The target is an IrrE N-terminal-like domain-containing protein from a Clostridiales bacterium, possibly a single domain of it. The site comprises largely hydrophobic strands bordered by charged and aromatic loop residues.

Target sequence: MTVLAEMYETAYLNDIVVDCVKLHKTASLSLMDDDGDCFIALDPYRLGSEQNEVLQIAHELGHCMTGSFYNRYSSLNCISQKEYRADKWAVHKLIPFSELQRAFSEGVVDRWELAERFAVTEAFMETALHVYRREGLLRD

Starting minibinder, 68 residues: REARARAILERIFRVAGQPLRDEDVGDLYAMLEMVLDRIASRDPGFDKDSVSAAELEQILRSILNGLR

Modelled complex:
């Protein structure tokens, strides 16, 4: 099963609605309604690639799975905390720490090599390293 | 239904003193349709074409509170 298929299966198993729709400001959105139901909208024309689709759905799943939602009244600190929580979920899902450690043991240590190994962008790999450093699993 | 949703959103944003752009309305409407479809899928007696203005506003306010 591909990583993309695993993302859609995760949504399905958790009763999260995912739909492809035209969006005007962004490539993806997520919503949790008052009943706790979660919705993810994806715009295939803005996603550009299977890699970007994986990263975007993993990020939106991060919001759904952790309840990390905010609104137009939220403080910048609140927004930052919620975005970090969603990113942390996505990092744990796409780059499990044990697999990251295994890559290190095999001599894969540069950010571009790691990004290639895990099929993510260098930006996402940087986010992953930041997450694991903040969790105390990696040294600066 | 889109015109009614826009009117409700314009009022909500005007009362809040916040700008509402056409692209915001488009994305919020897309989310509204997803929510209505979900309600309809779970409740065979639900007619999304007969949703009252009050029900529509309640749903839109829920979306605004839960959208990231």

All structures and binding effects are computed predictions, with nothing measured experimentally. Each candidate adds binder mutations to the incumbent, the best design so far.

Candidate 1 is M34S+R38Y+R68H. M34 lies against target D19, F39 and A41, while R38 and R68 form salt bridges with target D15 and E60, respectively. Predicted binding is far weaker. No reliable pose emerges, so lost packing and charge pairing are only possible causes.

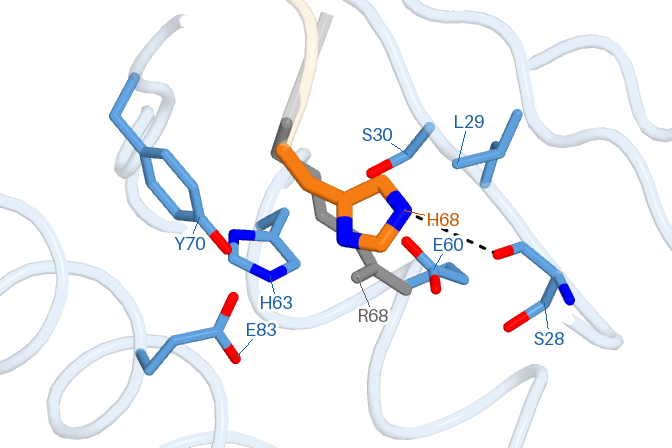
R68H near target S30, E60 and Y70, with the old side chain gray, the new one orange and target residues blue. Only one of the repeated predictions is pictured each time, with dashes for its possible hydrogen bonds; the text follows the consensus of the predictions, so the two can differ.

Candidate 2, M34L+N65D, changes the same methionine and an asparagine that grazes target N71. The pair weakens predicted binding. L34 still meets target D19 and A41 but misses F39, suggesting that branched leucine lacks methionine's reach.

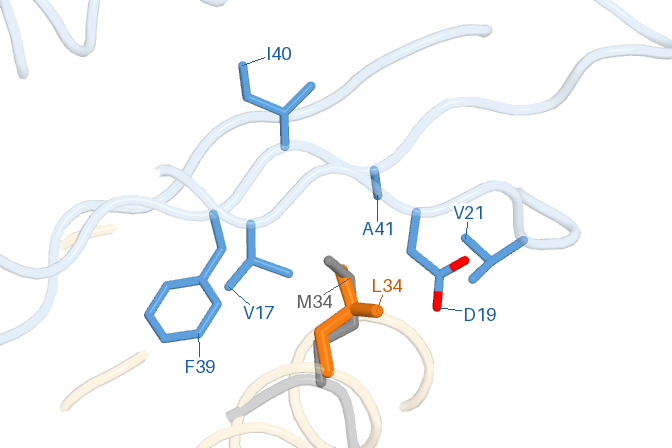
M34L beside target D19, F39 and A41.

Candidate 3, D24N+M34L, combines that leucine with replacement of an aspartate paired with target K25. Predicted binding is again weaker. The salt bridge and residue 34's contact with target F39 both disappear. The recurrence casts suspicion on leucine without isolating it.

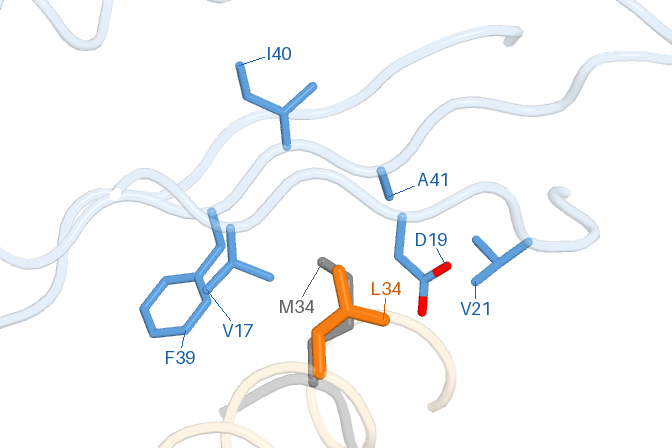
M34L among target V17, D19, F39 and A41.

In candidate 4, R21K+R38I+R68F, R21 has no steady partner, whereas R38 and R68 supplement their salt bridges by packing against target F39 and Y70, respectively. Binding is predicted to be much weaker. The binder cannot be placed reliably, perhaps because hydrophobic replacements cannot pair with the target's acids.

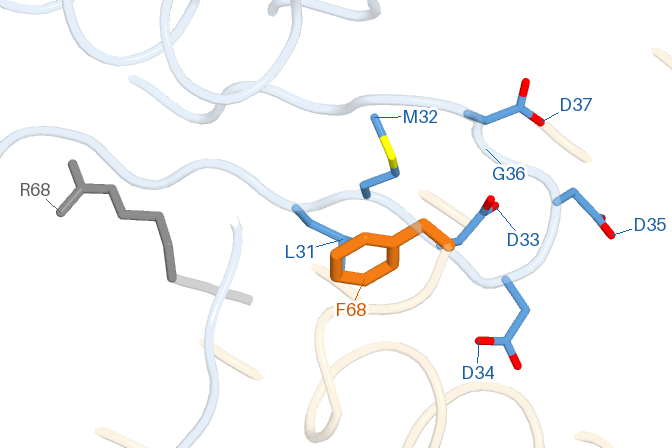
R68F laid onto the earlier design's pose, with target L31 through D37.

Candidate 5 is S62Q+G66L+R68Q. S62 hydrogen-bonds to target D34, G66 to the backbone of target M32, and R68 pairs with target E60. Predicted binding weakens. L66 packs against target M32 and D33, but the salt bridge and the bonds to the target backbone at M32 and D34 vanish, probably outweighing the added packing.

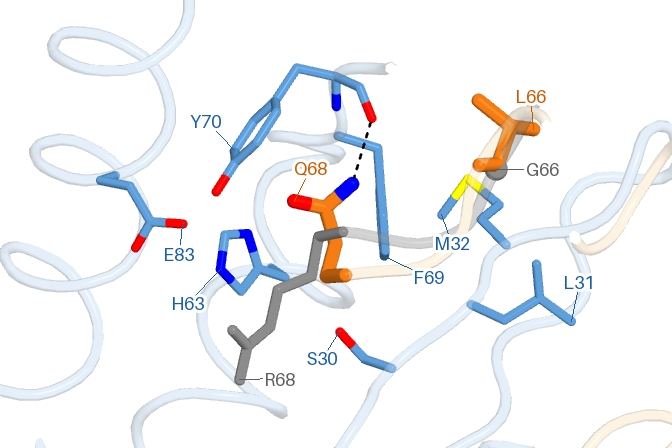
R68Q and G66L with target S30, M32, H63 and Y70.

Candidate 6, R1M+L67Q, replaces an arginine without steady contacts and a leucine resting on target L29 and L31. Predicted binding is stronger, making this the incumbent. Q67 forms a backbone hydrogen bond with target Y70, and binder R68 gains a bond to target S28. The tail may be better seated this way.

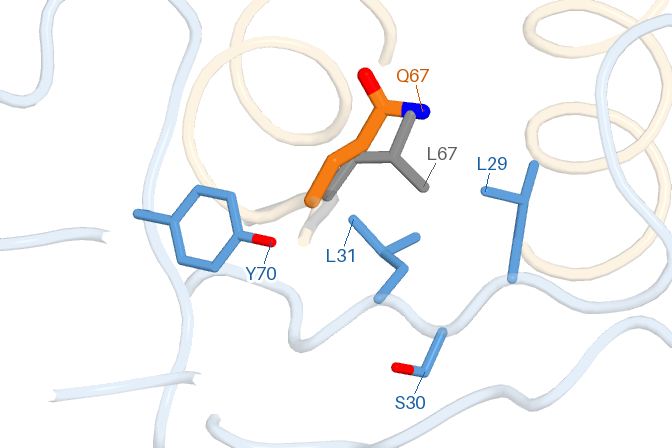
L67Q with target L29, S30, L31 and Y70.

Candidate 7, D27W+M34K+G66F, alters an aspartate hydrogen-bonded to target H24 and K25, the methionine on target F39 and the glycine bonded to target M32. Far weaker binding is predicted. No dependable pose results, though bulky rings and a charge on the hydrophobic patch could each interfere.

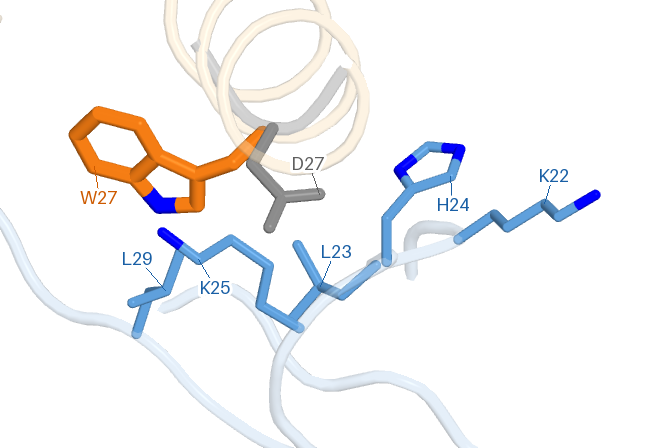
D27W laid onto the earlier design's pose, near target L23, H24 and K25.

In candidate 8, E23D+I39K+R42K, E23 touches target H24 and K25, I39 lacks a steady contact, and R42 pairs with target D15 and D37. Predicted binding strengthens, and all three mutations carry forward. D23 keeps its neighbours, K42 retains the bridge to target D37, and K39 adds one to target D35. Extra positive charge plausibly suits this acidic stretch.

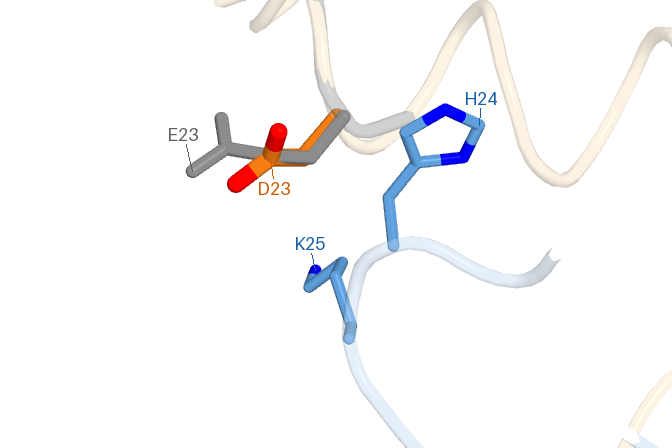
E23D beside target H24 and K25.

Candidate 9 is V15A+R38K+A53D. Of these residues, only R38 engages the target, pairing with its D15 and D37 and covering its V17 and F39. With stronger predicted binding, the candidate becomes the incumbent. K38 keeps the bridge to target D15 and packs against the other three residues, which does not clearly explain the gain.

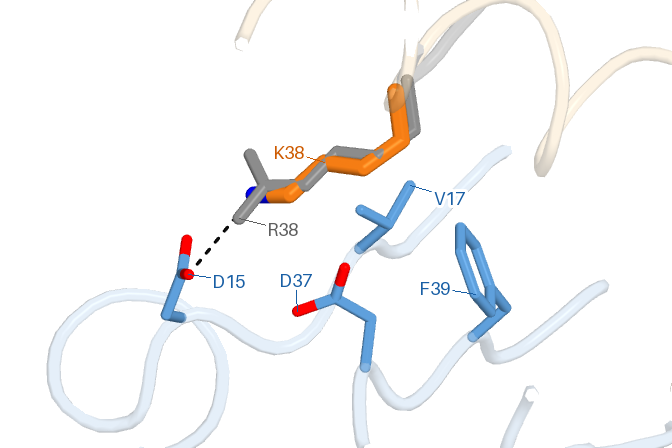
R38K with target D15, V17, D37 and F39.

Candidate 10, E2Y+A16S+V51P, changes two residues without steady contacts and A16, which brushes target R72 and Y73. Predicted binding is stronger, and the set is kept. S16 makes similarly marginal contact, so the interface offers no evident reason.

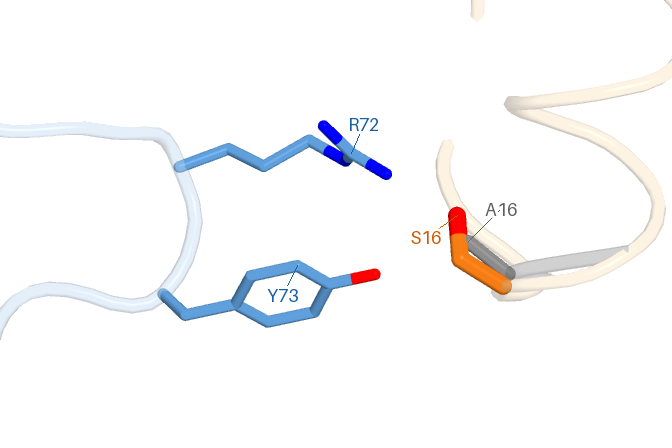
A16S near target R72 and Y73.

Candidate 11, D24A+R68G, replaces the salt-bridge partners of target K25 and E60; R68 also lies against target S30, H63, F69 and Y70. Binding is predicted to be stronger, and both mutations enter the incumbent. The bridges are gone, but G68 keeps the backbone bond to target S30 and adds one to target Y70. Backbone fit may matter more here than side-chain contact.

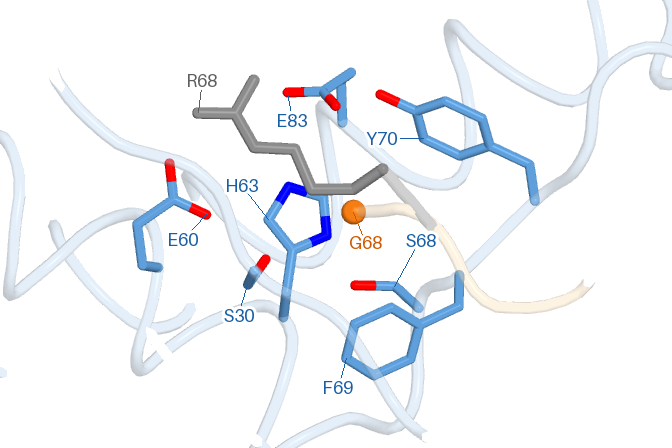
R68G with target S30, E60, H63 and Y70.

In candidate 12, D23P+V35I+Q67R, D23 contacts target H24 and K25, V35 meets target F39, and Q67 bonds to target Y70. Predicted binding is much weaker. I35 and R67 preserve the old contacts, but P23 only skims target K25. Proline may disturb that end of the binder's second helix, although its effect is not isolated.

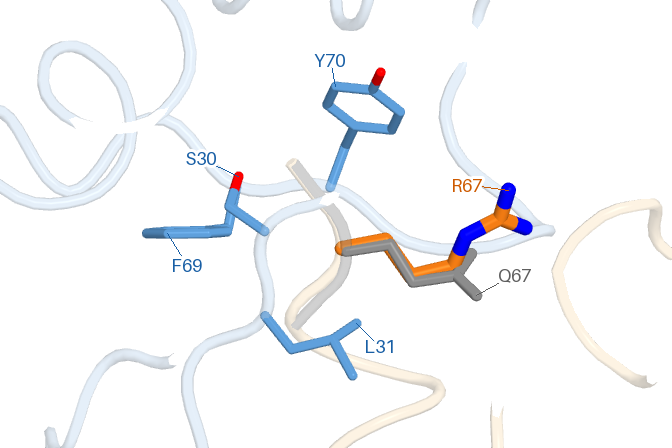
Q67R with target S30, L31, F69 and Y70.

Candidate 13, Q18E+K38R+G68R, changes a glutamine hydrogen-bonded to target R72, the lysine paired with target D15 and the glycine bonded to target S30 and Y70. The result is weaker predicted binding. E18 and R38 gain salt bridges to target R72 and D37, respectively, which may not repay the hydrogen bonds lost to target Y70 and the R72 backbone.

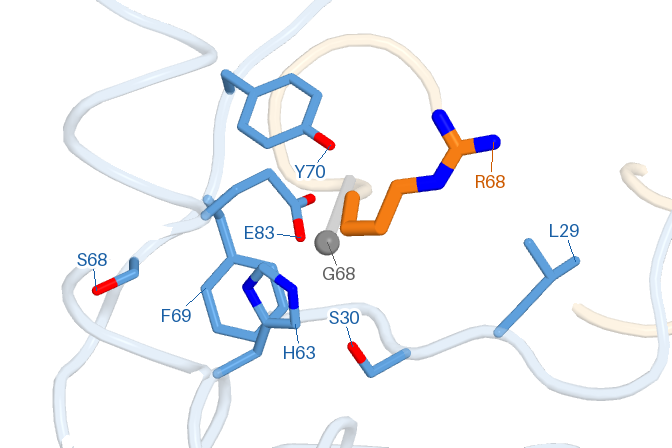
G68R near target S30, H63 and Y70.

Candidate 14, I12W+M34Y, enlarges an isoleucine that scarcely reaches target R72 and the methionine over target D19, F39 and A41. Predicted binding weakens sharply. Y34 hydrogen-bonds to the target backbone at V17, D19 and I40 but leaves F39, while binder D23 loses its packing. The larger rings may compromise the fit elsewhere.

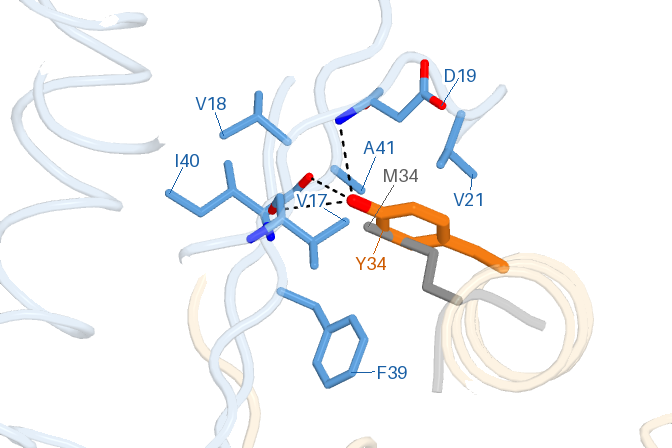
M34Y among target V17, D19, F39 and I40.

In candidate 15, M31L+G68A, M31 rests on target L29 and L31, and G68 bonds to target S30 and Y70. Predicted binding is essentially unchanged, so the incumbent stays. The new leucine misses target L29, while A68 trades the bond to target Y70 for packing on target H63, F69 and Y70. Gains and losses may cancel.

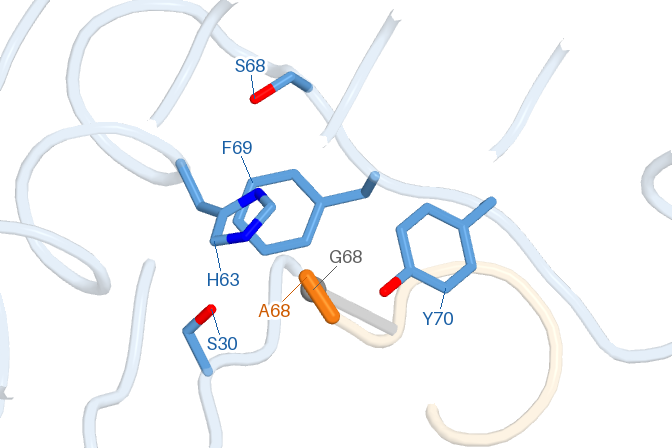
G68A with target S30, H63, F69 and Y70.

Candidate 16 is D23A+L64K+Q67R. D23 sits against target H24 and K25, L64 lightly touches target Y70 through R72, and Q67 bonds to target Y70. Binding is predicted to be far weaker. The pose shifts, with K64 occupying the site at target S30 and E60 and R67 reaching target D87. Binder Q18 and D27 lose contacts, suggesting that the rearrangement costs more than it supplies.

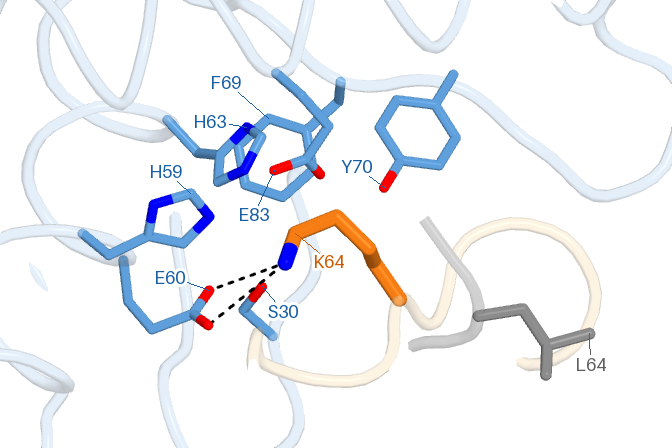
L64K near target S30, E60 and Y70, with the old binder laid onto the new pose.

Candidate 17, F13Y+N65P, replaces a phenylalanine packed against target R72 and an asparagine grazing target Y70 and N71. Predicted binding is much weaker. Y13 hardly meets target R72, and binder Q18 loses its bond to that residue's backbone. Proline, lacking an amide hydrogen, may also distort the binder's third helix.

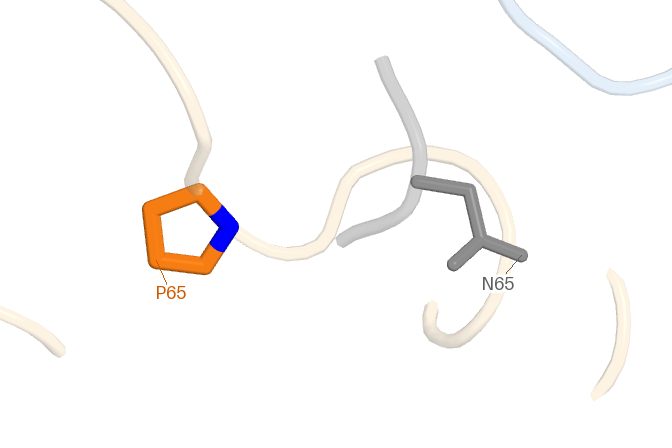
N65P with the old binder laid onto the new pose and no target residue close enough to draw.

Candidate 11 is the best design overall, with a confidently modelled interface and far stronger predicted binding than the start. It carries R1M+E2Y+V15A+A16S+E23D+D24A+R38K+I39K+R42K+V51P+A53D+L67Q+R68G.

Final sequence: MYARARAILERIFRASGQPLRDDAVGDLYAMLEMVLDKKASKDPGFDKDSPSDAELEQILRSILNGQG

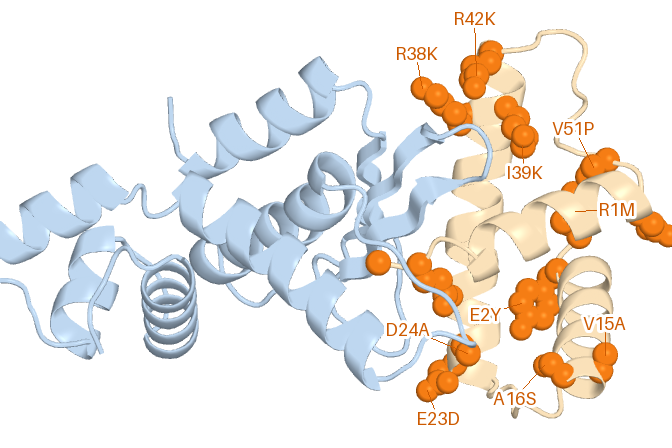
The final complex, with the target pale blue, the binder pale orange and side chains that differ from the start as orange spheres.

The predictions favor a hydrophobic centre, with binder M31, M34, V35 and I63 covering target L29, L31, F39 and A41. Flexible methionine appears particularly suited to position 34. Around this centre, binder lysines 38, 39 and 42 pair with target D15, D35 and D37, binder D23 and D27 meet target H24 and K25, and binder F13 and Q18 offer packing and hydrogen bonds to target R72. Binder S62 bonds to target D34. The favored tail has glycine at 66, glutamine at 67 and glycine or alanine at 68, its backbone bonding to target M32, Y70 and S30.

The predictions disfavor candidates that replace binder M34, remove the positive charge at 38, add bulk at 27 or 66, introduce positive charge at 64 or 67, or place proline at 23 or 65. Because mutations always come in groups, each single-position preference remains an inference.